# Tuning a minibinder against a response regulator receiver

The target was a response regulator receiver protein from Betaproteobacteria, possibly a single domain of it.

Target sequence: MQIGVDAQRAVENRRVFVIDESEIDRAALQFMLADENETHEFASVQAALEKGEAWPPDLALIGTSVTGKGGAALLHRLRATWPGIKILVVSETADIAGIAAAKAAGADDALARPFKLETVRRKVDRLLGRPVELRISVVER

Starting binder: SREEEKAEIKKELLEAFKIHKGIWREIRKIRRQLRAGGGEDRERRRRRLREKLPENAPISAYILYLLDRLDALQ

The two are predicted to dock like this:
Amino acid sequence: MQIGVDAQRAVENRRVFVIDESEIDRAALQFMLADENETHEFASVQAALEKGEAWPPDLALIGTSVTGKGGAALLHRLRATWPGIKILVVSETADIAGIAAAKAAGADDALARPFKLETVRRKVDRLLGRPVELRISVVER
Amino acid sequence: SREEEKAEIKKELLEAFKIHKGIWREIRKIRRQLRAGGGEDRERRRRRLREKLPENAPISAYILYLLDRLDALQ
Repeated sequence: MQIGVDAQRAVENRRVFVIDESEIDRAALQFMLADENETHEFASVQAALEKGEAWPPDLALIGTSVTGKGGAALLHRLRATWPGIKILVVSETADIAGIAAAKAAGADDALARPFKLETVRRKVDRLLGRPVELRISVVER
Repeated sequence: SREEEKAEIKKELLEAFKIHKGIWREIRKIRRQLRAGGGEDRERRRRRLREKLPENAPISAYILYLLDRLDALQ
């Protein structure tokens, strides 16, 4: 995991929030992202909003139990609070309907269990605009 | 039992995450400083970050092993 970490990615200082009621799942997601991002985990939206006053996030991973309770109003509130934030909804199960509802409510993408390191990082990198396979352009710039 | 094994793995995971977070406390501080955009200090901070990241490799490998075990039981 530590081997081969891109030093440019490691120093980009992108801030990622993980908001999920599951202690294991939010800690696992934070772990998977911490090597290449400034990652913070929260059990509630309120805690995330308090931290984000001084330290606004570039991206939030939000569990479907949280989005299920907050609905579209929650996603609208987050975008109003942090303009430009990317929202990745994470499903604790393969929940096609919950994922579709979150995307209809405005989430930028979704991720279902099992949470695999490479898949989680790839989705986050894409939402943050990181070039994963644009070697011909990025390297020469 | 399966439920007992899951509970033991979760307990080990929570302790391992705690260790990982402790190592990352300094790393997170460096990353915030880089986001603030300190001019000539940026390259020094990048070098420190590259030196610190490998310190987490053993605990990270253990966490991944435990996560794979937990997934297999679910």

The target's site centred on a helix bearing Ile24, Ala27, Ala28 and Phe31, flanked by the acidic Asp35, Glu38 and Glu41 and the basic Lys116. The 74-residue binder met it with two helices. Every structure and binding effect here was computed, not measured.

Each trial altered the incumbent, the best binder so far.

## Trial 1

With histidine 20 changed to methionine and arginine 35 to glutamine, the binder's hold was predicted to stay about the same. Both lay in the first helix. Met20 packed on target Phe31 as histidine had, while Gln35 only grazed target Val11, Glu12 and Asn13. The pose shifted, and the incumbent stayed.

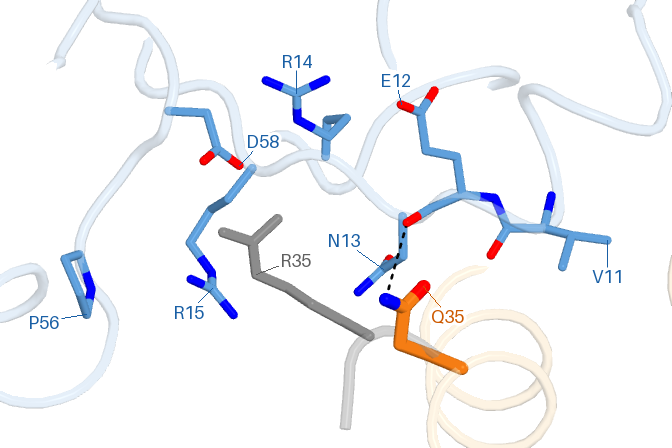
Arginine 35 to glutamine near target Val11, Glu12 and Asn13, with the old side chain gray, the new orange and target residues blue. Each close-up shows one of several predicted models, with close polar atoms joined by dashes; some don't hold up in repeat predictions, and the text doesn't count them.

## Trial 2

When the binder carried arginine 35 to glutamate, its predicted affinity held steady. Arginine had lacked a stable partner, whereas glutamate hydrogen-bonded to target Asn13 in a shifted pose. An exposed bond competes with water, which may explain why it earned nothing.

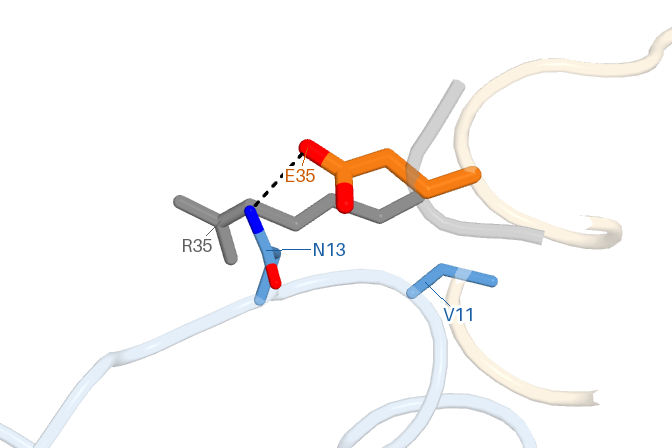
Arginine 35 to glutamate, superimposed, near target Val11 and Asn13.

## Trial 3

The modelled grip of the arginine 35 to histidine variant neither tightened nor loosened. The pose moved, but histidine, like arginine, found no lasting contact.

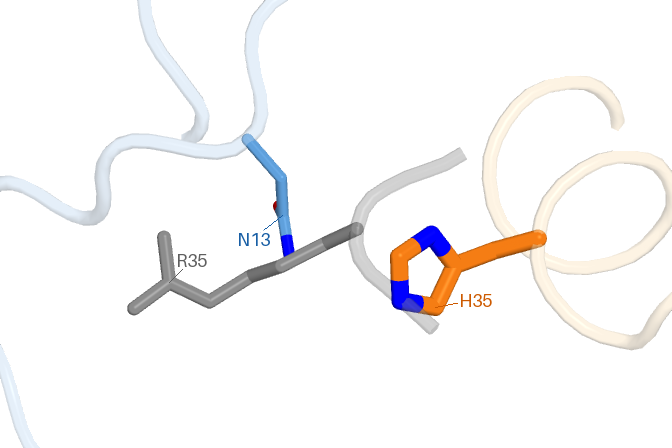
Arginine 35 to histidine, superimposed, near target Asn13.

## Trial 4

With arginine 32 changed to lysine in the first helix, the predicted hold barely changed. The charge was conserved, and despite a shifted pose neither side chain steadily engaged the target.

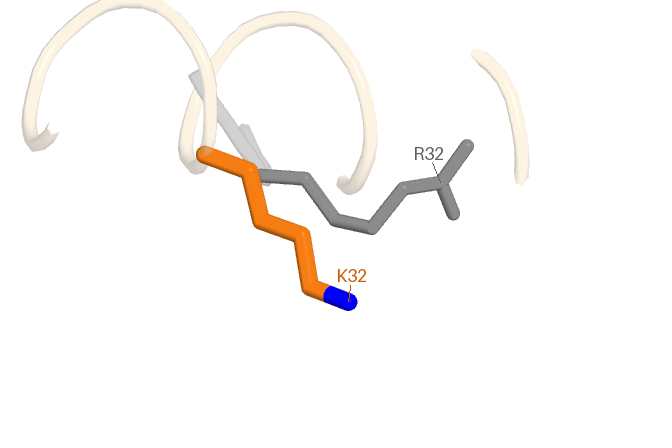
Arginine 32 to lysine, superimposed, with no target residue close enough to draw.

## Trial 5

Given arginine 32 to tryptophan, the binder's computed affinity stayed level. The pose shifted again, but the large ring found no steady partner either. The starting design remained the incumbent.

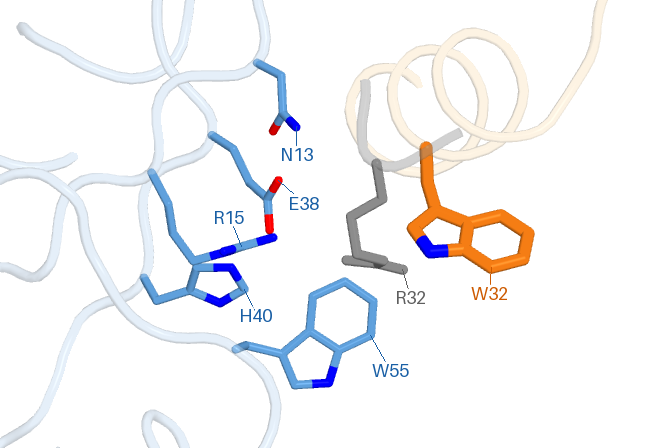
Arginine 32 to tryptophan near target Glu38, His40 and Trp55.

## Trial 6

The variant combining tryptophan 24 to alanine with arginine 28 to histidine, both in the first helix, was predicted to grip more tightly. Trp24 had packed on target Ala34 and Asp35, hydrogen-bonding to the latter; alanine merely brushed Ala34. Arg28 had skimmed target Glu38 and Thr39, whereas His28 packed on both and hydrogen-bonded to the backbone of Asn37 and Thr39.

In the shifted pose, binder Asn56 bonded to target Asp35. Removing bulk may have let the histidine settle in, though neither substitution was tested alone. Both were carried forward.

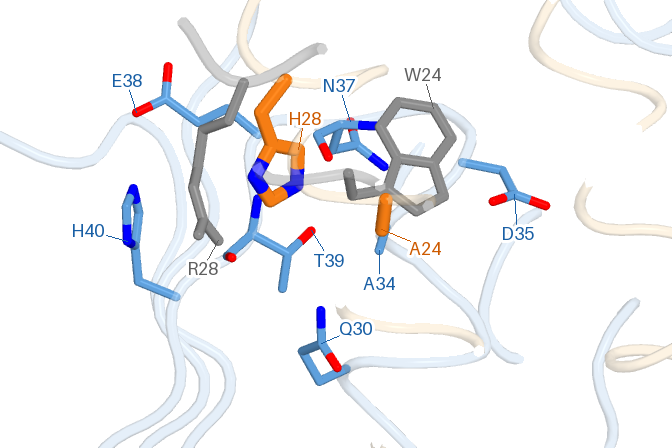
Tryptophan 24 to alanine and arginine 28 to histidine near target Ala34, Asp35 and Asn37 to Thr39.

## Trial 7

With lysine 21 changed to tryptophan and leucine 53 to proline, the predicted hold loosened sharply, and no reliable pose emerged. First-helix Lys21 had formed a salt bridge with target Glu41, and second-helix Leu53 had packed on target Asp35. Losing the bridge or kinking the helix could each have been responsible.

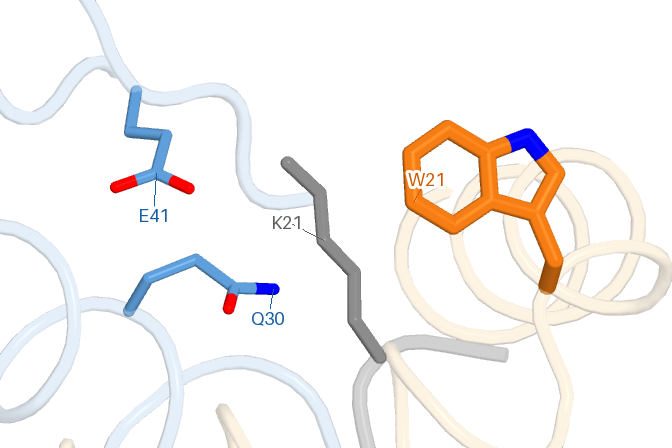
Lysine 21 to tryptophan, laid onto the earlier pose, near target Gln30 and Glu41.

## Trial 8

When the binder carried arginine 35 to alanine and isoleucine 63 to valine, its predicted affinity rose. In the incumbent's pose, Arg35 had come to rest on target Asn13, close to the like-charged Arg15. Alanine removed that charge and only grazed the target.

Second-helix Val63 still packed on target Phe31, and binder His28 gained a backbone bond to target Ala34. Relief of repulsion was a plausible but unisolated cause. This variant became the incumbent.

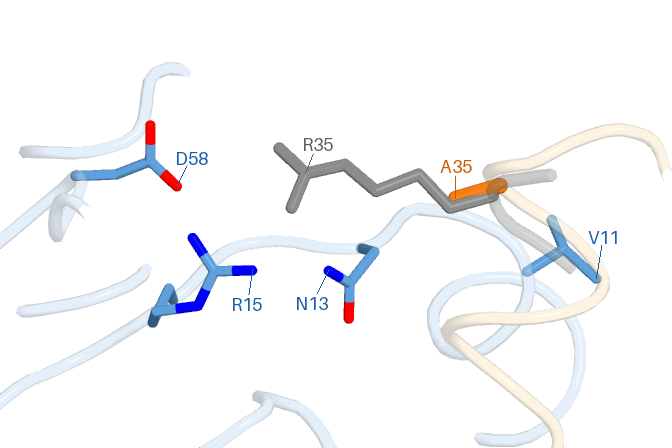
Arginine 35 to alanine near target Val11, Asn13 and Arg15.

## Trial 9

The modelled grip of the tyrosine 65 to proline variant tightened. Neither residue steadily touched the target from this second-helix position. Elsewhere, binder Leu13 gained packing on target Ile24, binder Asp68 regained a salt bridge with target Lys116, and binder His28 left target Thr39.

Proline usually disturbs helices, so it may have adjusted the binder's shape, but the contacts did not settle this. The substitution was kept.

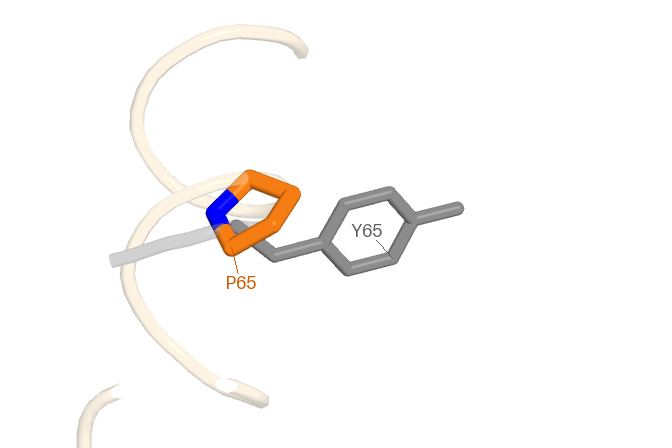
Tyrosine 65 to proline, with no target residue close enough to draw.

## Trial 10

With histidine 28 changed to valine and alanine 35 back to arginine, the predicted hold loosened. Valine still packed on target Glu38, but its side chain could not replace histidine's bonds to the backbone of Ala34 and Asn37. Arg35 lost alanine's packing on target Glu12. Either substitution could have contributed, and both were dropped.

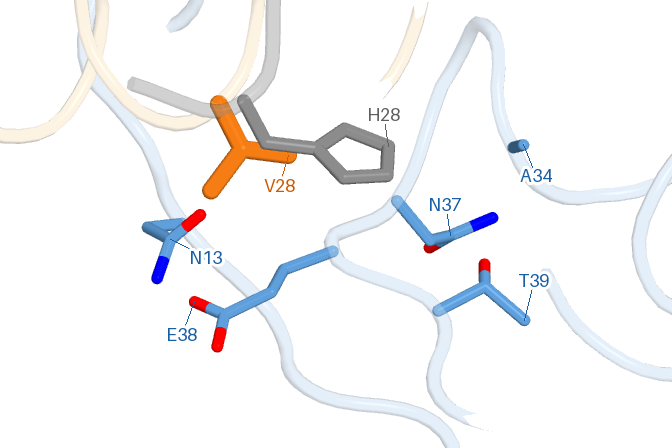
Histidine 28 to valine near target Ala34, Asn37 and Glu38.

## Trial 11

Given glutamate 43 to serine and arginine 50 to isoleucine in the second helix, the binder's computed affinity fell steeply. Position 43 had no steady contact either way, while the shorter Ile50 lost arginine's packing on target Ile3. Binder Arg31 also left target Glu12, and binder Arg32 left target Glu38 and Trp55, suggesting a wider disturbance.

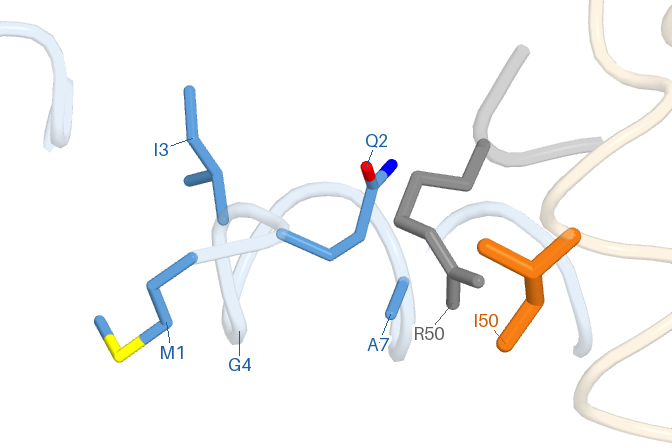
Arginine 50 to isoleucine near target Gln2, Ile3 and Gly4.

## Trial 12

The variant with lysine 10 changed to leucine and leucine 14 to glutamate was predicted to grip far more weakly, with no trustworthy pose. Both original first-helix residues had packed on target Ile24, and Leu14 also on Glu23. A carboxylate between a hydrophobic side chain and another acid probably fitted poorly, though Leu10 may have shared the blame.

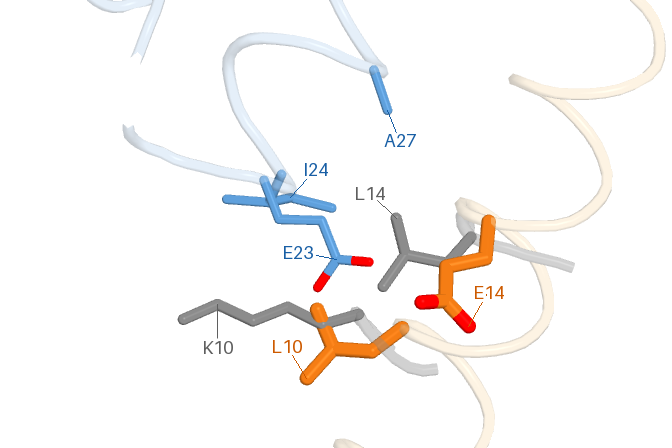
Lysine 10 to leucine and leucine 14 to glutamate, laid onto the earlier pose, near target Glu23, Ile24 and Ala27.

## Trial 13

With leucine 13 changed to tyrosine and alanine 35 to lysine, the modelled hold loosened greatly. First-helix Leu13 had rested on target Ile24; tyrosine also reached Ala27 and Phe31 and bonded to the backbone of Ile24 and Ala28. Lys35 lost alanine's contact with target Glu12.

The pose shifted, pulling binder Leu14 off target Ile24 and binder His20 off target Asp35. The larger ring may have made its contacts at its neighbours' expense, although the added positive charge was also suspect.

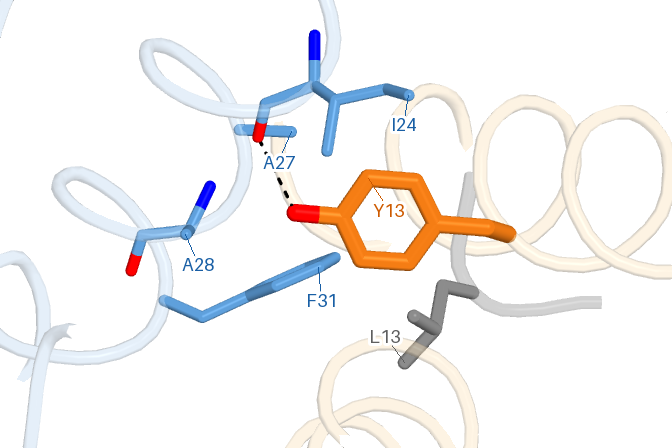
Leucine 13 to tyrosine near target Ile24, Ala27, Ala28 and Phe31.

## Trial 14

When the binder carried glutamate 43 to valine and asparagine 56 to phenylalanine, its predicted affinity fell. Position 43 again made no steady contact. Second-helix Phe56 packed on target Asp35 but could not hydrogen-bond to it as asparagine had, and binder His20 lost its bond there too. That carboxylate was probably left short of polar partners.

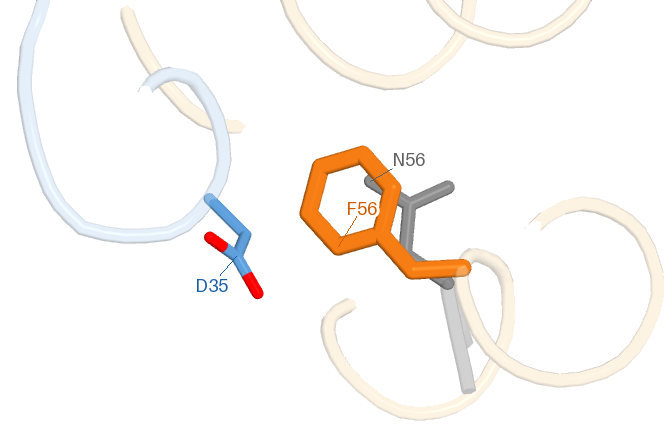
Asparagine 56 to phenylalanine beside target Asp35.

## Trial 15

The computed grip of the phenylalanine 17 to isoleucine variant was essentially unchanged. From the first helix, isoleucine kept the packing on target Ala27 and Phe31 but lost Ala28. A hydrophobic side chain apparently sufficed without a ring. The incumbent stayed.

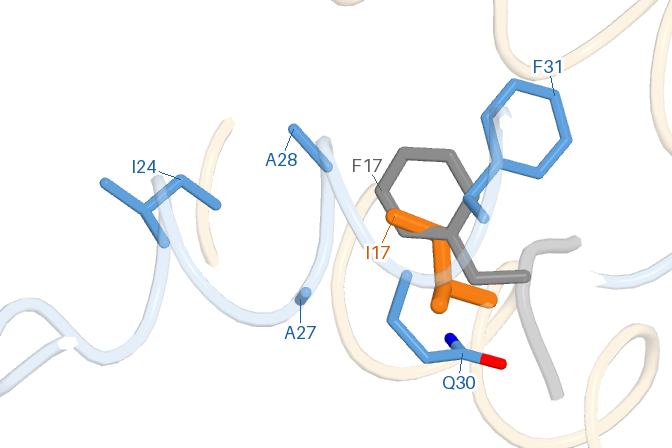
Phenylalanine 17 to isoleucine near target Ala27, Ala28 and Phe31.

## Trial 16

With arginine 31 changed to glutamate and valine 63 back to isoleucine, the predicted hold loosened. First-helix Arg31 had packed on target Glu12, Asn13 and Glu36 and bonded to the backbone of Asp35; glutamate rested only on Ala10. The pose shifted, and binder Arg32 lost its salt bridge with target Glu38. Since Ile63 still packed on target Phe31, charge reversal beside acidic residues seemed the likelier cause.

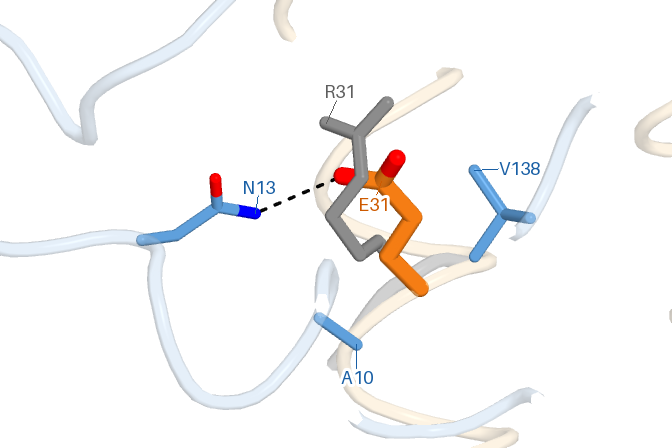
Arginine 31 to glutamate, superimposed, near target Ala10 and Asn13.

## Trial 17

Given leucine 14 to methionine and glutamate 43 to aspartate, the binder's predicted affinity held steady. Methionine preserved the packing on target Glu23 and Ile24 and added Ala27, while Asp43 kept the charge without steadily touching the target. Neither conservative substitution was adopted.

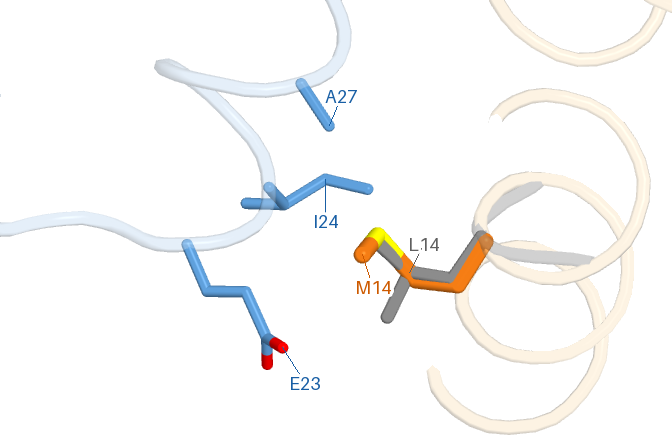
Leucine 14 to methionine near target Glu23, Ile24 and Ala27.

## The resulting design

The best design came from trial 9 and carried Ala24, His28, Ala35, Val63 and Pro65. It had a confidently modelled interface and was predicted to bind far better than the start.

Final binder: SREEEKAEIKKELLEAFKIHKGIAREIHKIRRQLAAGGGEDRERRRRRLREKLPENAPISAYVLPLLDRLDALQ

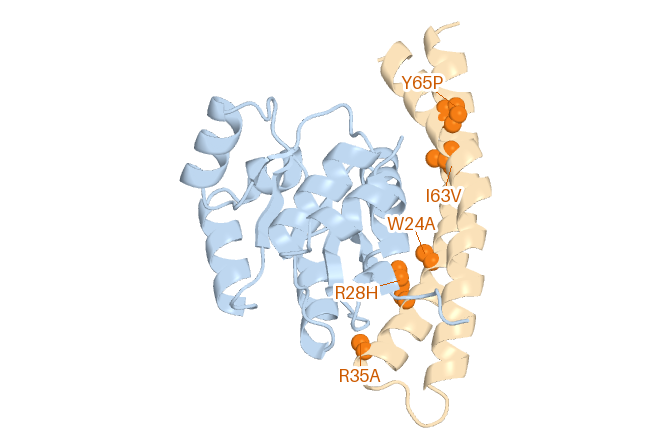
The final complex, with the target pale blue, the binder pale orange and substituted side chains as orange spheres.

## What the target wanted

The predictions favored a hydrophobic core, with binder Leu13 and Leu14 on target Ile24, and binder Phe17, Val63, Leu64 and Leu67 around target Phe31. Isoleucine at 17 and methionine at 14 were tolerated.

Around it, they favored hydrogen-bond donors: binder His20 and Asn56 for target Asp35, and binder His28, alongside a small residue at 24, for the target backbone. Complementary charges completed the rim, with binder Lys21 facing target Glu41, binder Arg31 and Arg32 along the acidic stretch through target Glu38, and binder Asp68 and Asp71 facing target Lys116. Binder Arg50 reached target Ile3, and Pro65 apparently helped indirectly.

The predictions argued against acids at binder positions 14 and 31, bulk at 13, nonpolar residues at 21, 28, 50 and 56, proline at 53, losing the acid at 43 and, in the later pose, positive charge at 35. Each warning came from paired substitutions, so none was established alone.